Biochemist: The target is an HhH-GPD domain-containing protein from Oomycota.

Target sequence: MATTLWGAADEAAWASAWASYDSVLASVQKSELAELDGWYLASFPPILRAREPEPFVQKQELQRLMEWKLKKGKWRPQLMKFVAGLGESDVEQASRDAFKRLKAGDLRAATEALCTLKGVGPATASAVLAAHDQSAPFMADEALEAIAGVIGPRKYTLPHFLSFAEQLRAKAEWLNEQRAANDDEKAGATEVWTAQRVQLCLYAAAHAGAAAAPVNKKTKAPSPAAKRQREKTTTPPSAKKKEKKVKDENAEEQDRPLRRSQRKRQSPTP

Starting nanobody, numbered sequentially: QVQLVESGGGLVQAGGSLRLSCAASGSKISRIDNGWYRQAPGKQRELVAAILIGGRIAYADSVKGRFTLSRDNAKNTVYLQMNSLKPEDTAVYYCNVFDGGNYWGQGTQVTVSS

Structural biologist: Every structure and binding outcome here comes from a model's predictions, not from measurement.

Biochemist: In the binder's CDR2, R56 forms a salt bridge with target D22 and lies against L41 and A42. In CDR3, F98 contacts target R49 and H132. What happens to binding with R56N and F98E?

Structural biologist: Predicted binding decreases sharply, and the variant has no reliable pose. Losing a charge pair and an aromatic contact could both matter, but their effects can't be separated.

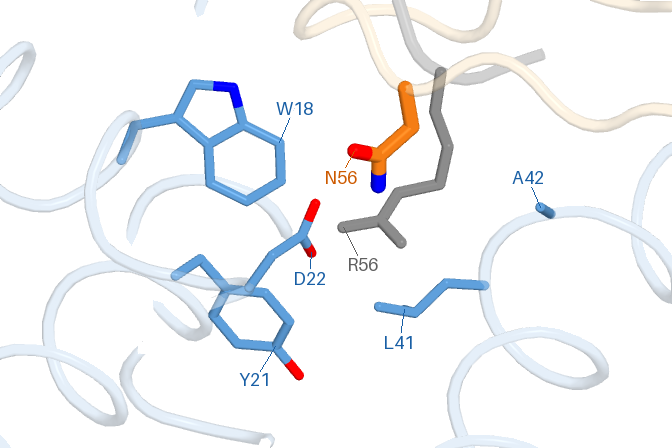
R56N near target W18, Y21, D22, L41 and A42, with the old side chain gray, the new one orange and target residues blue. Throughout, dashed lines are the polar contacts of just the one model drawn; a bond that most other predictions lack is treated as absent in the text.

Biochemist: What's the verdict on R56W with G100I? The binder's G100, in CDR3, only grazes target K103.

Structural biologist: Detrimental, the model says, and the binding geometry is uncertain. Tryptophan may be too bulky at 56, or isoleucine may restrict a loop that relies on glycine's flexibility.

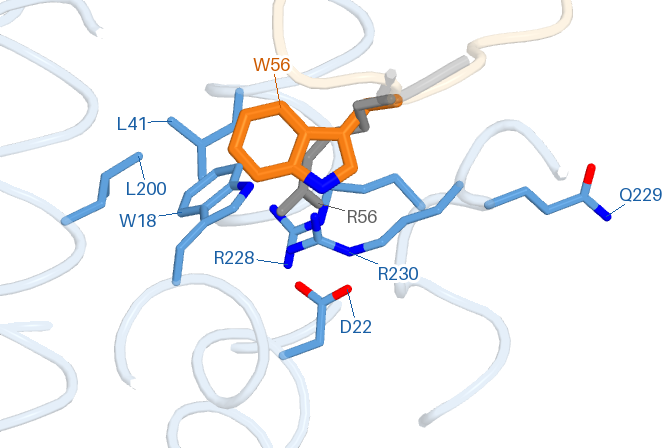
R56W with target W18, D22, L41, L200 and R228 to R230.

Biochemist: The binder's A58, in CDR2, rests on target A42. Is it true that A58Y would leave binding unaffected?

Structural biologist: No, predicted binding drops steeply, with no dependable pose. This substitution comes alone, and I infer that a large ring has no room against that target helix.

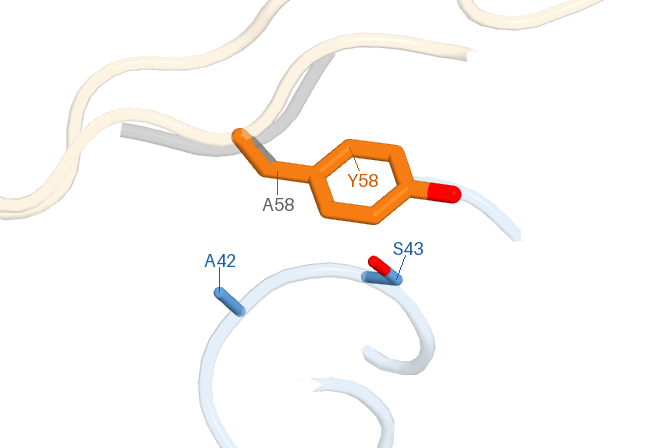
A58Y laid onto the parent's pose, beside target A42 and S43.

Biochemist: Do A58L and F98W, enlarging the binder residues that touch target A42 and R49 respectively, favour binding or disfavour it?

Structural biologist: They strongly disfavour it in the prediction, which finds no convincing placement. Crowding at 58 would fit the tyrosine result, though the larger ring at 98 could contribute.

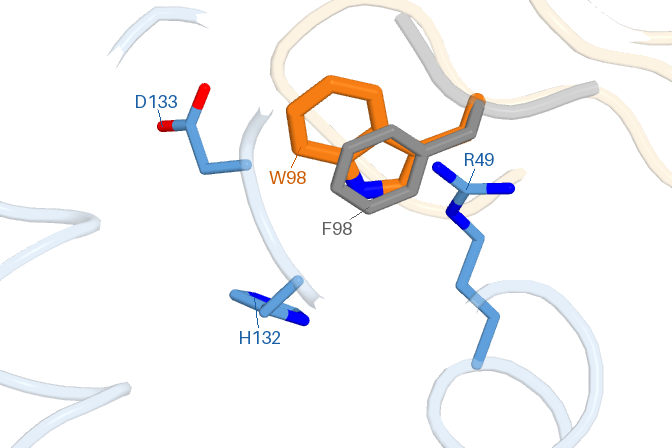
F98W laid onto the parent's pose, near target R49, H132 and D133.

Biochemist: At those same binder positions, what's the outcome of A58H with F98E?

Structural biologist: A large predicted reduction, again without a trustworthy pose. Histidine adds bulk at 58, while glutamate removes the ring at 98. Any attraction to target R49 seems insufficient to compensate.

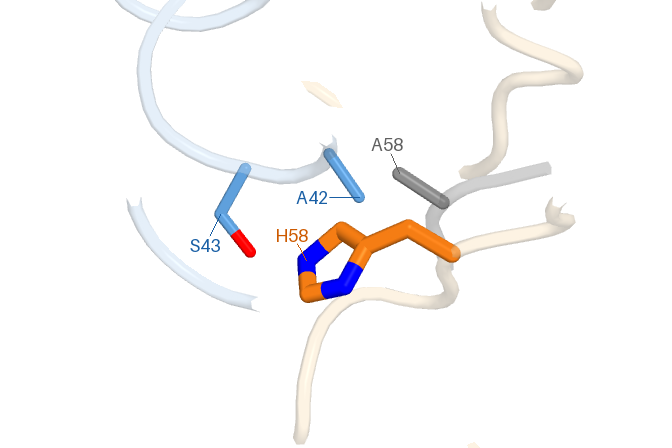
A58H beside target A42 and S43.

Biochemist: The binder's N102, in CDR3, hydrogen-bonds to the backbone of target R49. With N102W, would the complex be more or less stable?

Structural biologist: Much less stable, as modelled, and the binder's position is unresolved. Tryptophan probably can't reproduce the small amide's hydrogen bond, and may be hard to accommodate.

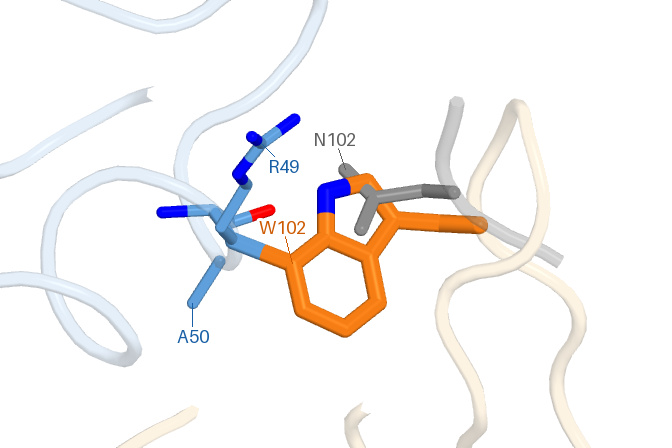
N102W near target R49 and A50.

Biochemist: Suppose N102E replaces that hydrogen-bonding residue, along with G55R in CDR2, where the glycine just brushes target E191. What happens?

Structural biologist: Predicted binding stays about level, so the parent sequence is retained. E102 lies against target R49 without the hydrogen bond, and R55 makes a backbone hydrogen bond with target E191. Binder Q39 gains a hydrogen bond to target E52 and binder R45 packs against it, while binder D33 loses its packing on R49. Gains and losses may cancel.

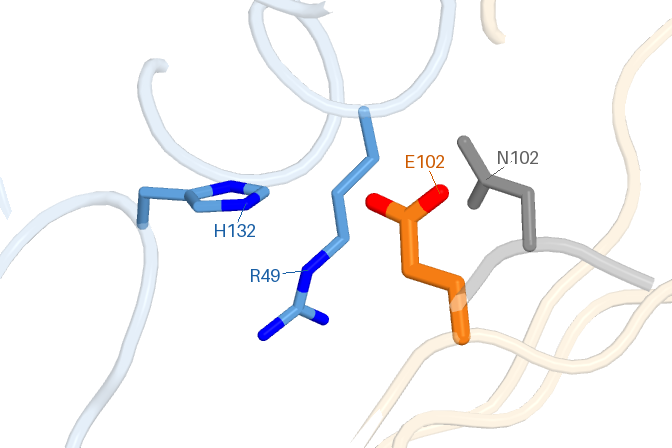
N102E near target R49 and H132.

Biochemist: In the parent sequence, D33 of CDR1 lies against target R49 and forms a salt bridge with it. Verdict on D33Y?

Structural biologist: Highly detrimental in the model, with no credible pose. The likely cause is losing the negative charge that pairs with R49, perhaps compounded by tyrosine's size.

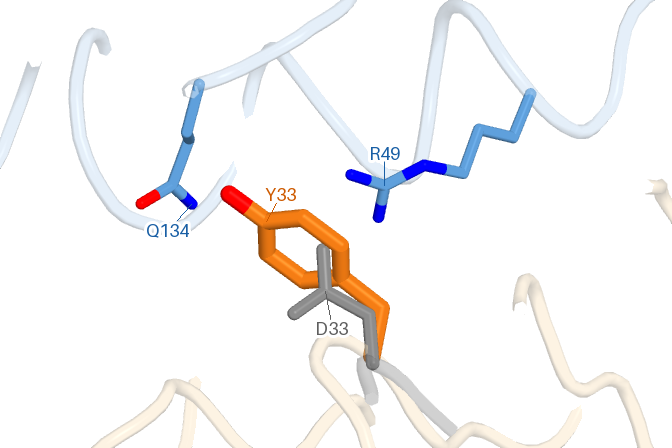
D33Y laid onto the parent's pose, near target R49 and Q134.

Biochemist: Would R56S alone leave binding unaffected, given the binder arginine's contacts with target D22, L41 and A42?

Structural biologist: No, binding is expected to drop, and the pose is uncertain. Serine is probably too short to replace either the salt bridge or the packing from arginine's hydrocarbon stem.

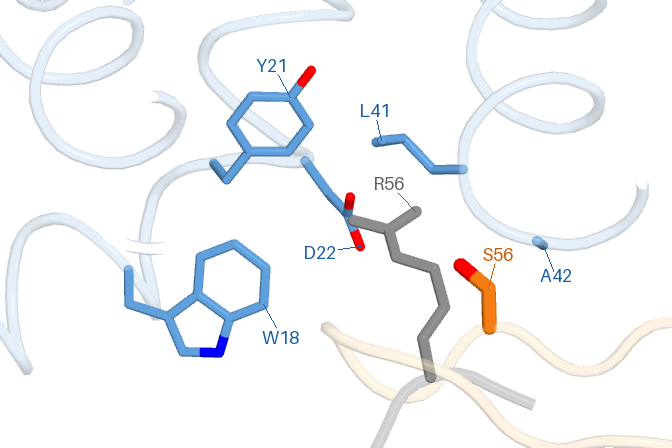
R56S with target W18, Y21, D22, L41 and A42.

Biochemist: In CDR2, I57 scarcely reaches target A42, which A58 sits against. Do I57K and A58L favour binding or disfavour it?

Structural biologist: They heavily disfavour it, and the model settles on no clear arrangement. Leucine at 58 is again a suspect, but lysine's contribution is unknown.

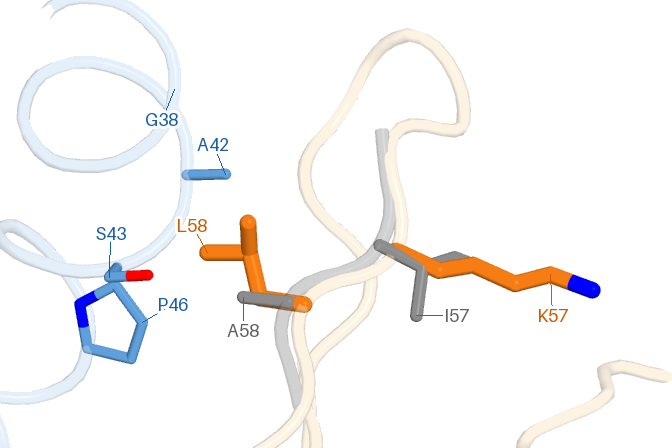
A58L and I57K laid onto the parent's pose, near target G38, A42, S43 and P46.

Biochemist: What's the outcome of D33L with A58S, changing the binder's partners for target R49 and A42?

Structural biologist: A large reduction in computed binding, with no reliable pose. Leucine can't make the salt bridge, which echoes D33Y and might be explanation enough. We can't tell whether serine alone would be tolerated.

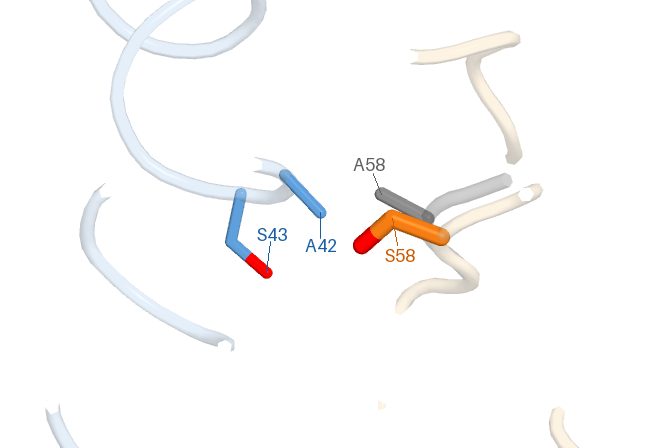
A58S laid onto the parent's pose, beside target A42 and S43.

Biochemist: With R56L, the binder arginine touching target D22, L41 and A42 becomes a branched hydrocarbon. Is the complex more or less stable?

Structural biologist: Far more stable, by prediction, and this becomes the parent sequence. The pose shifts, and L56 nestles against target W18 and L41. Binder L47 gains contact with target I47, and binder A58 with target S43.

So the D22 salt bridge is dispensable. I infer that this patch suits a medium-sized hydrophobic side chain: serine and asparagine would be too small or polar and tryptophan too large, although the latter two came with other substitutions.

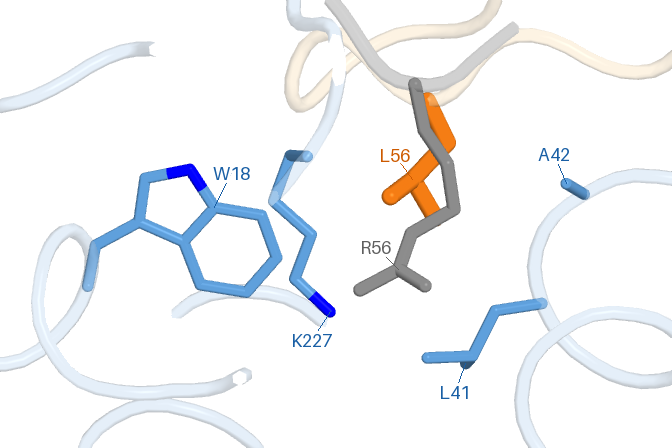
R56L near target W18, L41, A42 and K227, with the old binder laid onto the new pose.

Biochemist: Now G54 in CDR2 has a backbone hydrogen bond with target W18, and F98 lies against target R49. What happens with G54T and F98Y?

Structural biologist: Predicted binding increases, and both join the parent sequence. The pose moves, but T54 keeps the hydrogen bond and Y98 still contacts R49. Those unchanged contacts don't explain the gain, and neither substitution can be credited alone.

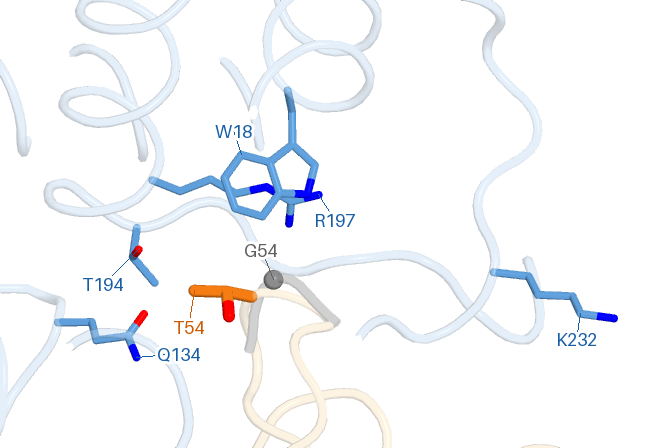
G54T with target W18, Q134, T194, R197 and K232.

Biochemist: Verdict on S30A with T54D? S30, in CDR1, lightly touches target G188, T190 and V192, and binder T54 has that bond to W18.

Structural biologist: Detrimental, as computed, so the parent sequence stands. A30 packs against target T190, and D54 makes a backbone hydrogen bond with target R197 instead of W18. A charge beside the hydrophobic patch may be unwelcome, though S30A could share responsibility.

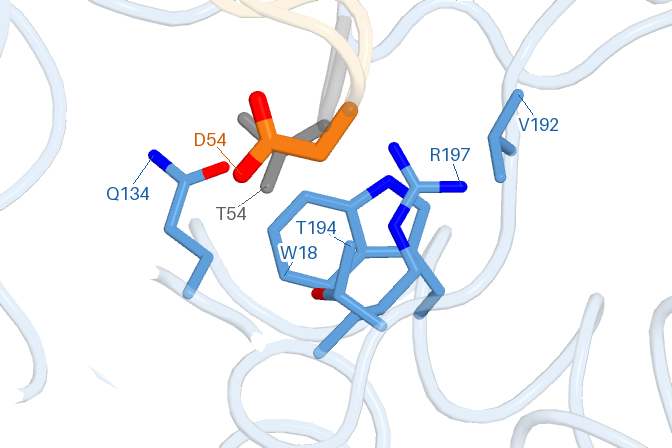
T54D with target W18, Q134, V192, T194 and R197.

Biochemist: I32, in CDR1, has no consistent target contact, while binder A58 rests on target A42 and S43. Would I32H with A58G leave binding unaffected?

Structural biologist: No, predicted binding rises, and both are kept. H32 also lacks a consistent contact, and G58 only skims A42 and S43. The pose shifts again: binder L47 reaches target S43, binder Y59 makes a backbone hydrogen bond with S43, and binder D61 forms a salt bridge with target R64. Binder L52 loses contact with target P45.

Removing the methyl group may let the binder settle against the helix, consistent with every larger residue at 58 appearing in a poorer variant. An indirect effect of H32 remains possible.

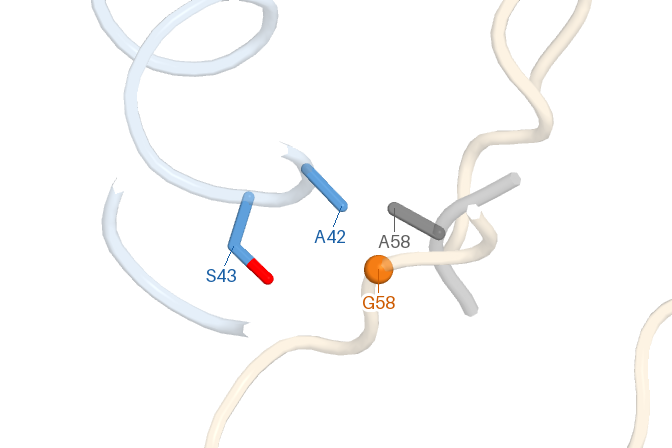
A58G beside target A42 and S43.

Biochemist: Which design is best overall?

Structural biologist: That one, carrying I32H, G54T, R56L, A58G and F98Y. It is predicted to bind far better than the starting nanobody, with a confidently modelled interface.

Final sequence: QVQLVESGGGLVQAGGSLRLSCAASGSKISRHDNGWYRQAPGKQRELVAAILITGLIGYADSVKGRFTLSRDNAKNTVYLQMNSLKPEDTAVYYCNVYDGGNYWGQGTQVTVSS

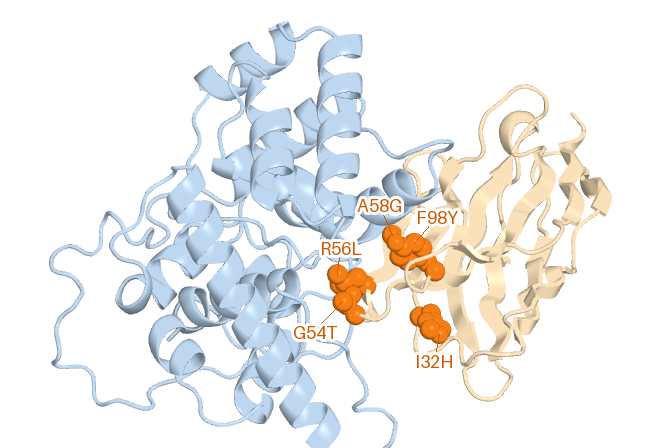
The final complex, target pale blue and binder pale orange, with side chains that differ from the start as orange spheres.

Biochemist: What does this target want from a binder?

Structural biologist: The predictions favour hydrophobic coverage of its helices. Binder L56, the one improvement made in isolation, covers target W18 and L41, with T54 also against W18. Binder Y37, L47, A50 and L52 gather around target P46, and W104 rests on target A50.

Around target R49, they favour an acidic residue at binder position 33, phenylalanine or tyrosine at 98, and a polar residue at 102, where asparagine bonds to the target backbone. Binder position 58 seems to need minimal bulk. In the final model, binder Y59 bonds to target S43, and binder D61 and K64 pair with target R64 and E35 respectively, although K64 also lies near the like-charged R64.

The predictions argue against enlarging binder position 58, removing the charge at 33, placing tryptophan at 102 or serine at 56. Less certainly, because other substitutions accompanied them, they discourage asparagine or tryptophan at 56, aspartate at 54, and glutamate or tryptophan at 98.